The starting design is a nanobody (VHH) of 124 residues, set against a toxin from Betaproteobacteria, or possibly one domain of it. Nothing here is measured in a lab: the structures and the outcomes are all computed.

Target: MLRIRFTNSAEADLLELWLTIAEENLVAADESLDSIQSTVSLLATQPEMGRARPELANGLRCFPTRTSYIIFYMLDKDGLLVVRMLHHARDIDADYFS

Starting binder: QVQLQESGGGLVQAGDSLRLSCAASGRTDSIRNIGWFRQAPGKEREFVAGIYIRFPYRHYADFVKGRFTISRDNVKNTVYLQMNSLKPEDTAVYYCAAEPLFSFLFGADDFDYWGQGTQVTVSS

Folding the sequences together gives this model.
């Protein structure tokens, strides 16, 4: 199982995700984070499951969650690095990853 | 430079409740997560419950779901574990741990700071 780290941006994205869902339902917000935790754990065991997105950033992969958010991550010598958690409806370009 | 001190352990009967406390001191502004782990004699240390400091997200191991509640007093820098409906298999040393880097997973390897532990003994 790869070691997992989150960038400061990814941590902030998780907070935004939780707050957005909590506006509608606090229980759903907590459940969504539990599901994301399970998904990140799975990716740490099978990091190649995500779709490669080289057009956005070198080495970048993405994997959808059960929420409206997408996990963006990459592999480095230290393990799996989650770089962003972005809503699927956003117009996502390379600027999110610089 | 984070120090953690557990308290609230003891000897109780099956079905009883206990409240554990974890007081954090030192450079607590860097802490991202606080978790509770436990270790019974001859067993590996296992995750019990965790709380993220920057927003009210909580995570529980499956074996304690519905019986234990983790909470935090932001003013006192103290995290609590309310343990209800205790069973003999809950007998263990309970450790508080803190993580300065955000890993989101609450694995024991992710935690850098550990308390000395508090014994919980549940007799039938």
């Amino acid at each position: 199982m790869l070691r997992i780290r989150f960038t400061n941006s990814a941590e902030a994205d998780l907070l935004e995700l939780w707050l957005t869902i909590a506006e509608e339902n606090l229980v759903a917000a907590d459940e969504s984070l539990d599901s994301i935790q399970s998904t990140v754990s799975l990716l740490a065991t099978q990091p190649e499951m995500g779709r490669a997105r080289p057009e956005l950033a070198n080495g970048l992969r993405c994997f959808p969650t059960r929420t409206s958010y997408i996990i963006f991550y990459m592999l480095d010598k230290d393990g799996l690095l989650v770089v962003r958690m972005l809503h699927h409806a956003r117009d996502i370009d390379a600027d999110y990853f610089s | 430079q984070v120090q953690l001190q557990e308290s609230g352990g003891g000897l109780v009967q099956a079905g009883d409740s206990l409240r554990l406390s974890c007081a954090a001191s030192g450079r607590t502004d860097s802490i991202r997560n606080i978790g509770w782990f436990r270790q019974a004699p001859g067993k590996e240390r296992e995750f019990v419950a965790g709380i993220y400091i920057r927003f009210p997200y909580r995570h529980y191991a499956d074996f304690v779901k519905g019986r234990f509640t983790i909470s935090r007093d932001n003013v006192k820098n103290t995290v609590y574990l309310q343990m209800n409906s205790l069973k003999p298999e809950d007998t263990a040393v309970y450790y508080c741990a803190a993580e300065p880097l955000f890993s989101f997973l609450f694995g024991a390897d992710d935690f850098d700071y550990w308390g000395q532990g508090t014994q919980v003994t549940v007799s039938s």

Numbering runs sequentially along each chain rather than by an antibody scheme.

The binder's CDR3 lies along a target strand, with Phe102 hydrogen bonded backbone to backbone with the target's Phe6. Binder Phe104 sits among Phe6 and the helical residues Leu14, Leu33, Ile36 and Gln37, while Leu105 meets Ile4, Gln37 and Ser41. From CDR2, Phe55, Pro56, Tyr57 and His59 rest on the helices. Binder Arg32, in CDR1, and Tyr52 both engage the target's Glu11. This design is the first running best.

## Mutant 1

Variant P56N/S103T is predicted to behave as a binder equivalent to the running best, and is not kept. Binder Pro56 packs against the target's Trp18, whereas asparagine finds no lasting partner. Thr103, like the serine, only grazes target Ile4 and Phe6. Binder Glu99 gains a salt bridge to Arg3, which may offset the lost packing.

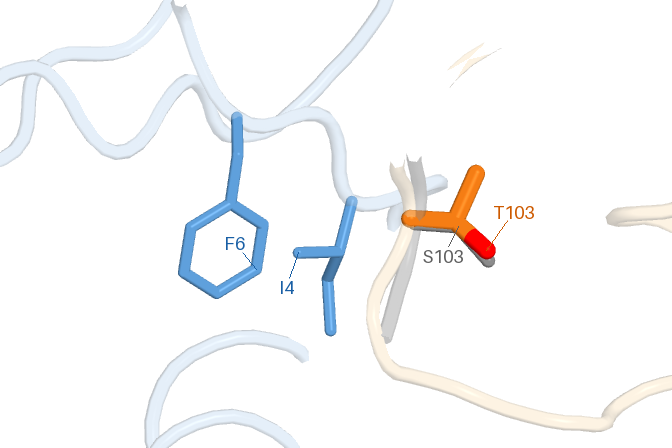
S103T beside target Ile4 and Phe6, with the old side chain gray, the new one orange and target residues blue. Throughout, dashed lines are the polar contacts of just the one model drawn; the text counts only contacts that most of the models share.

## Mutant 2

In the Y57L/F104Y variant, the binder's predicted hold on the target is weaker, and no reliable pose emerges. Leucine cannot make the hydrogen bonds that binder Tyr57 offers target Asp34 and Gln37. Tyrosine at 104 brings a hydroxyl into largely nonpolar surroundings. Either could be costly.

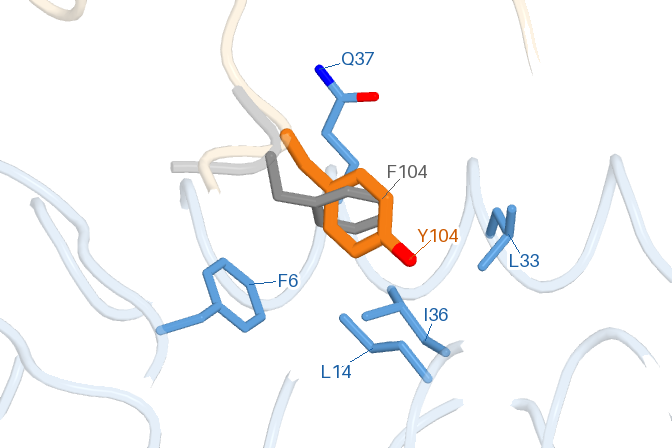
F104Y among target Phe6, Leu14, Leu33, Ile36 and Gln37.

## Mutant 3

The computed effect of F55Q/F102L on binding is detrimental, leaving the binder's placement uncertain. Binder Phe55 covers target Leu15 and Leu33, a greasy patch that polar glutamine probably suits poorly. Leucine at 102 removes the ring lying on Phe6, Glu11 and Leu14, but stays hydrophobic and can still offer a backbone hydrogen bond.

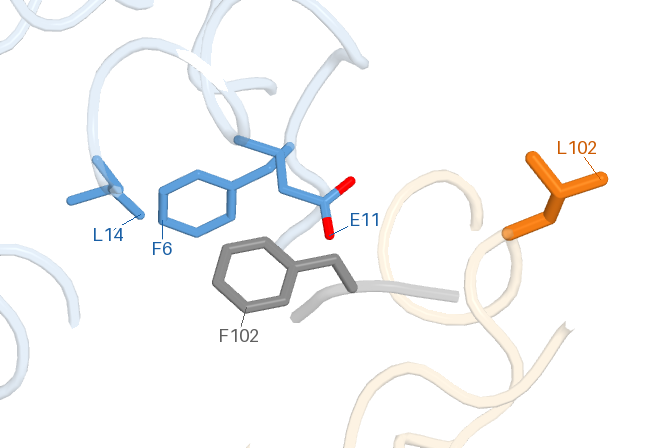
F102L, laid onto the earlier pose, with target Phe6, Glu11 and Leu14.

## Mutant 4

Under Y57F/F104Y, the predicted affinity moves downward, with no trustworthy pose. In effect, a hydroxyl leaves binder position 57, where tyrosine hydrogen bonds to the target, and appears at 104, where phenylalanine lies among hydrophobic side chains. F104Y recurs from mutant 2, which makes it suspect, though both mutants also lose Tyr57.

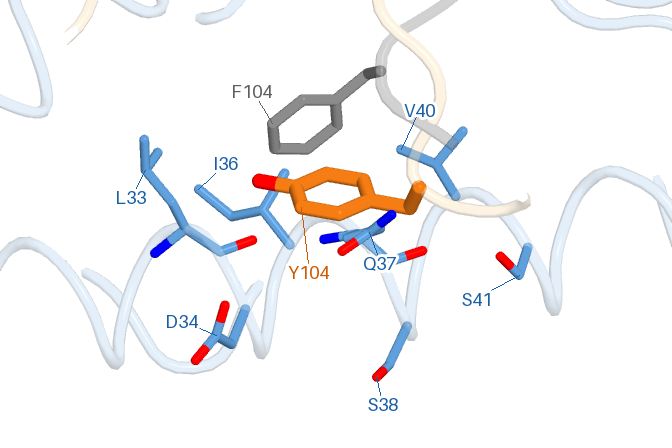
F104Y, laid onto the earlier pose, near target Leu33, Ile36, Gln37 and Val40.

## Mutant 5

With Y52K/Y57D, the binder is predicted to bind the target less tightly, and its position is unresolved. Lysine replaces the binder tyrosine that hydrogen bonds to target Glu11. Aspartate at 57 gives up packing on Leu33 and would bring negative charge near the target's Asp30 and Asp34, so repulsion is plausible.

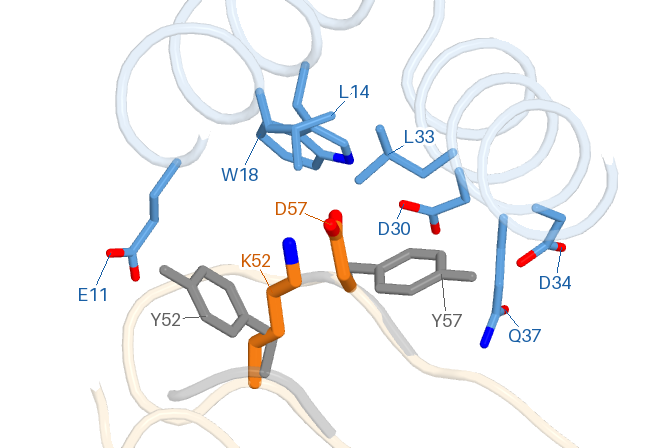
Y57D and Y52K, laid onto the earlier pose, with target Glu11, Asp30, Leu33 and Asp34.

## Mutant 6

Variant Y52S/F104L is expected to behave much like the running best, which stays in place. Binder Ser52 makes no steady contact, so the tyrosine's bond to target Glu11 seems dispensable. Leu104 loses Leu33 but still packs against Phe6, Leu14, Ile36 and Gln37, and keeps the backbone hydrogen bond to Gln37. This pocket apparently accepts a nonpolar side chain without a ring.

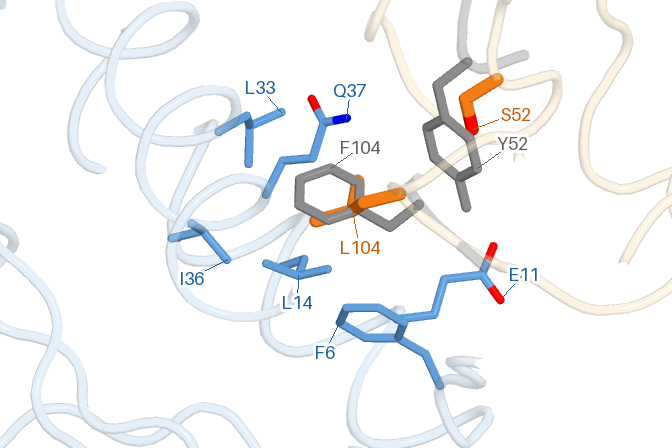
F104L and Y52S with target Phe6, Glu11, Leu14, Leu33, Ile36 and Gln37.

## Mutant 7

In the F55E/Y57K variant, the modelled hold on the target is weaker, and no dependable pose is found. Lysine at binder position 57 could in principle pair with target Asp34. Glutamate at 55, however, puts a charge where phenylalanine covers Leu15 and Leu33, and that seems the likelier liability.

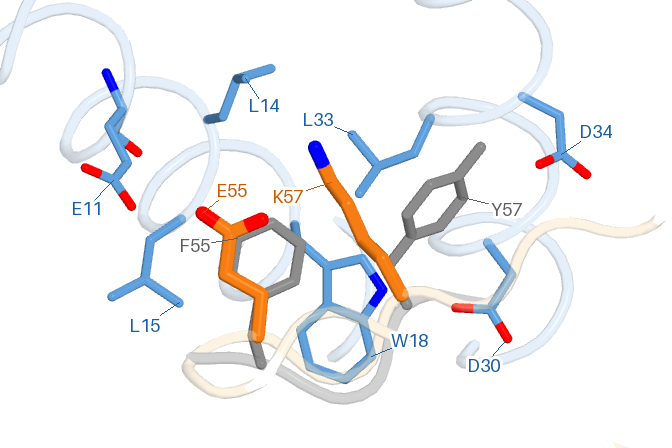
Y57K and F55E, laid onto the earlier pose, with target Leu15, Asp30, Leu33 and Asp34.

## Mutant 8

The predicted effect of F55H/F102Y is detrimental, and the binder has no convincing placement. Both replacements keep a ring but add polarity, histidine over the target's Leu15 and Leu33, and tyrosine beside Phe6 and Leu14. Aromatic character alone does not appear sufficient for at least one of these sites.

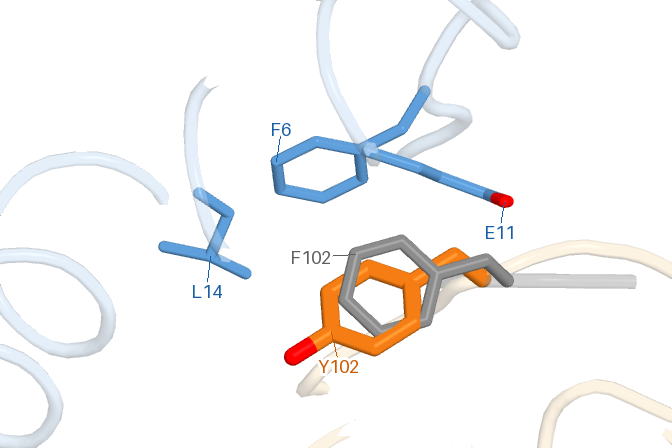
F102Y with target Phe6, Glu11 and Leu14.

## Mutant 9

Under P56V/F104Q, computed affinity falls, and the pose is uncertain. Valine replaces the binder proline against target Trp18, a contact that mutant 1 loses without apparent harm. Suspicion therefore leans toward Gln104, whose amide may find few hydrogen bond partners in the pocket where leucine is tolerated.

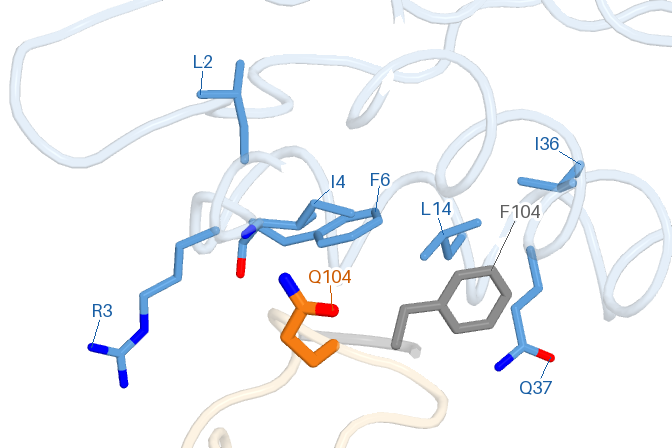
F104Q, laid onto the earlier pose, near target Phe6, Leu14, Ile36 and Gln37.

## Mutant 10

With R32P/P56E, the binder is expected to bind less tightly, and it settles into no clear pose. Proline at binder position 32 removes the salt bridge to target Glu11 and may also distort CDR1. Glutamate at 56 would set a charge beside Trp18. The two effects cannot be separated.

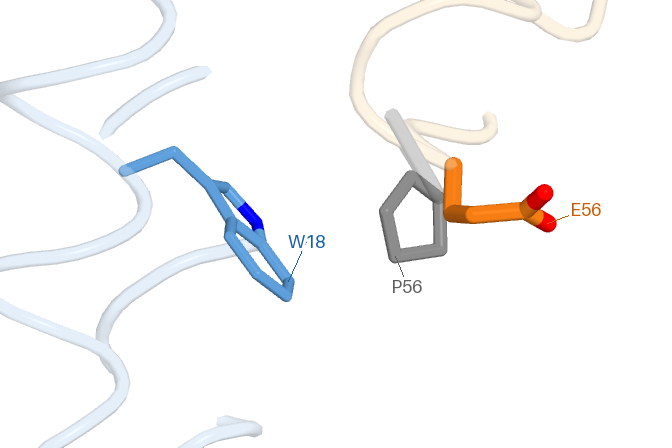
P56E, laid onto the earlier pose, beside target Trp18.

## Mutant 11

Variant Y52D/F102W is predicted to behave as a compromised binder, with no reliable pose. Serine is tolerated at binder position 52, but aspartate would face the like charge of target Glu11. Tryptophan may also be too bulky for the space that binder Phe102 occupies between Phe6, Glu11 and Leu14.

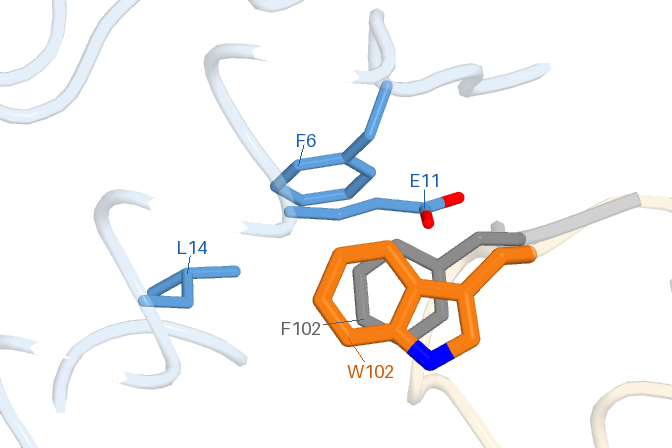
F102W with target Phe6, Glu11 and Leu14.

## Mutant 12

In the L101I/S103T variant, the binder's predicted hold is stronger, and this becomes the running best. Binder Leu101 has no steady contact, whereas isoleucine packs against target Arg5. Thr103 still only brushes Ile4 and Phe6. Elsewhere, binder Glu99 gains its salt bridge to Arg3 and Tyr57 reaches Asp30, while Phe55 loses Leu33.

Both new residues are beta-branched, which favors an extended backbone and may steady CDR3 along the target strand. Thr103 and the Glu99 bridge also appear in mutant 1 without a gain, but P56N clouds that comparison.

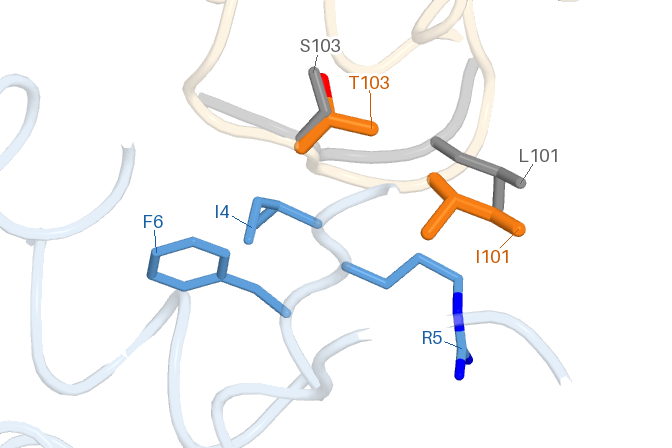
S103T and L101I along target Ile4, Arg5 and Phe6.

## Mutant 13

The computed effect of P56N/D110G is strongly detrimental, and no credible pose remains. Binder Pro56 leaves target Trp18, as it does harmlessly in mutant 1. Asp110 only grazes Arg3 and Ile4, so direct contacts hardly explain the size of the drop. Glycine may loosen CDR3, or P56N may cost more in this background.

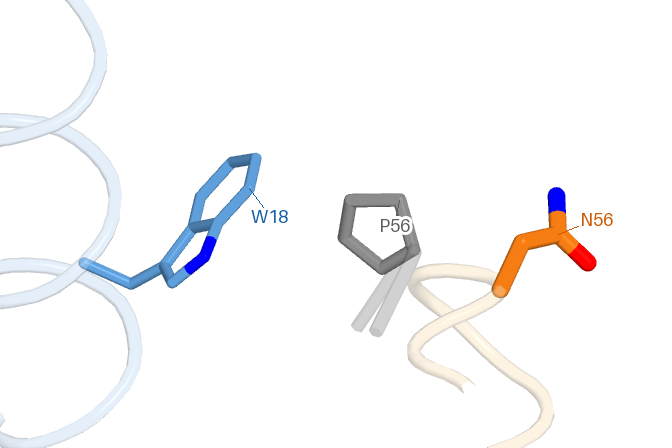
P56N, laid onto the earlier pose, beside target Trp18.

## Mutant 14

Under Y57R/L105F, predicted affinity moves sharply upward, and both replacements join the running best. Binder Arg57 keeps the packing on target Leu33, loses that on Asp30, and turns the hydrogen bond to Asp34 into a salt bridge. Phe105 keeps leucine's contacts with Ile4 and Gln37 and extends to Val40.

Binder Phe55 also regains Leu33 and Thr103 hydrogen bonds to the backbone of Ile4, although Phe104 loses its backbone bond to Gln37. Complementary charge and fuller hydrophobic coverage are both plausible causes, and neither is tested alone.

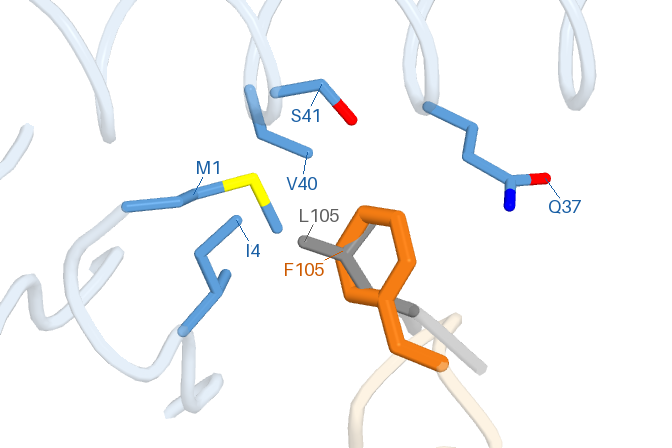
L105F near target Ile4, Gln37, Val40 and Ser41.

## Mutant 15

With F55L/F102Y, the binder is predicted to bind far less tightly, and its pose is no longer dependable. Binder Phe55 now spans target Leu14, Leu15 and Leu33, which the smaller leucine may cover incompletely. Tyr102 again adds a hydroxyl near Phe6 and Leu14. As in mutant 8, both positions change together, so the cause stays ambiguous.

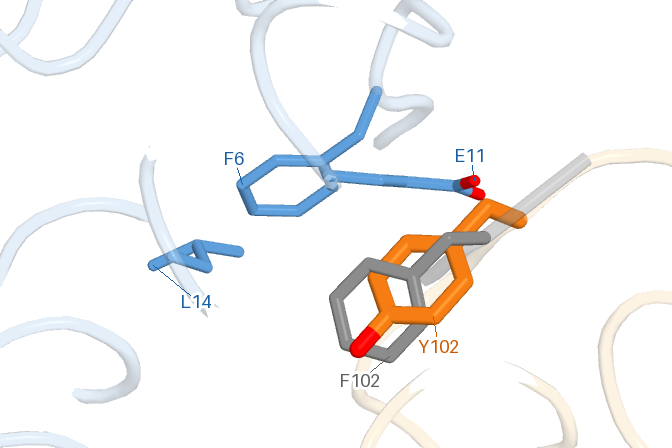
F102Y beside target Phe6, Glu11 and Leu14.

## Mutant 16

Variant I101L/F102L is modelled as roughly equal to the running best, and is not carried forward. Binder Leu101 now packs on target Arg5, as isoleucine does. Leu102 loses Leu14 but keeps the backbone bond to Phe6 and the packing on Phe6 and Glu11. Binder Phe55 gains Trp18, and Phe104 trades Leu33 and Ile36 for its backbone bond to Gln37. Tolerance of Leu102 here points toward F55Q as the trouble in mutant 3.

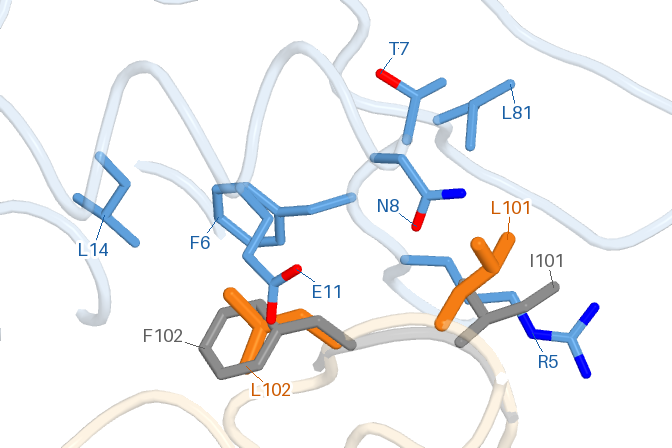
F102L and I101L with target Arg5, Phe6, Glu11 and Leu14.

## Mutant 17

In the R54N/D110N variant, the predicted hold is essentially unchanged, and the running best stands. Binder Arg54 forms a salt bridge with target Glu11, and asparagine substitutes a hydrogen bond while keeping the packing. Asn110 loses the aspartate's backbone hydrogen bond to Arg3, while binder Ile101 picks up Phe6. Neither lost charge appears essential.

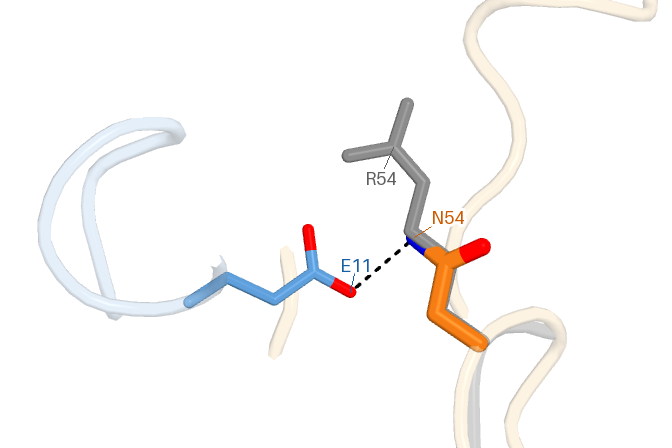
R54N beside target Glu11.

## Mutant 18

The predicted effect of R32K/D110N is strongly detrimental. Binder Lys32 retains both the packing and the salt bridge with target Glu11. Asn110 again loses the bond to Arg3, and binder Phe105 slips off Val40. These small shifts do not readily explain so large a fall. Since D110N is tolerated in mutant 17, R32K is the likelier cause, perhaps because arginine's broad guanidinium group offers a geometry that lysine cannot match.

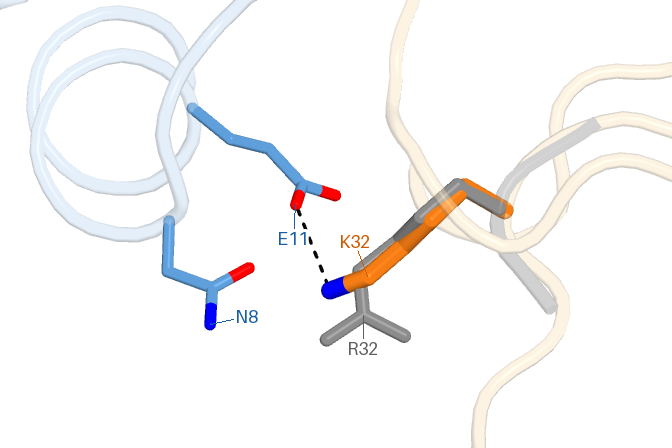
R32K with target Asn8 and Glu11.

## What the target asks of a binder

The best design overall is mutant 14, carrying Y57R/L101I/S103T/L105F. It is predicted to bind far better than the start, with moderate confidence in the modelled interface.

Final binder: QVQLQESGGGLVQAGDSLRLSCAASGRTDSIRNIGWFRQAPGKEREFVAGIYIRFPRRHYADFVKGRFTISRDNVKNTVYLQMNSLKPEDTAVYYCAAEPIFTFFFGADDFDYWGQGTQVTVSS

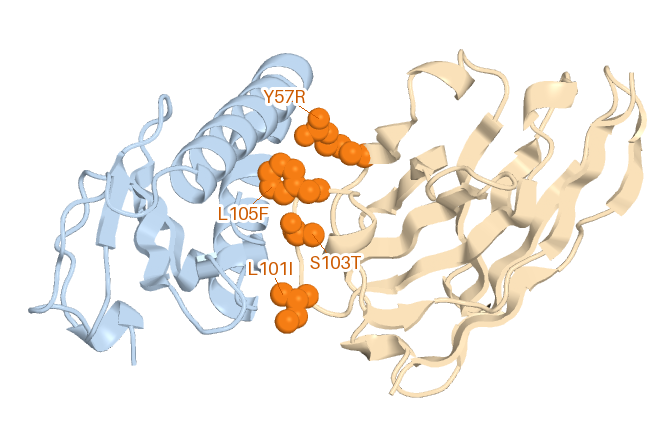
The whole final complex, with the target pale blue, the binder pale orange and side chains that differ from the start as orange spheres.

The predictions favor a hydrophobic core at binder positions 55, 102, 104 and 105, covering the target's Ile4, Phe6, Leu14, Leu15, Leu33, Ile36 and Val40. Phenylalanine serves at all four, and leucine is tolerated at 102 or 104. Along the target strand, they favor a CDR3 that hydrogen bonds to the backbone of Phe6 and Ile4, with Ile101 and Thr103 in the best design.

Around that core, they favor complementary charge: binder Arg32 at target Glu11, Arg57 at Asp34, and acidic Glu99 and Asp112 at Arg3. Binder positions 52, 54, 56 and 110 each tolerate a small, neutral polar residue in at least one mutant.

The predictions disfavor mutants that replace binder Phe55 or Arg32, put polar groups at 102 or 104, add bulk at 102, place acids near target Glu11 or Asp34, or put glycine at 110. Because replacements always come in pairs, each of these single-position preferences remains an inference.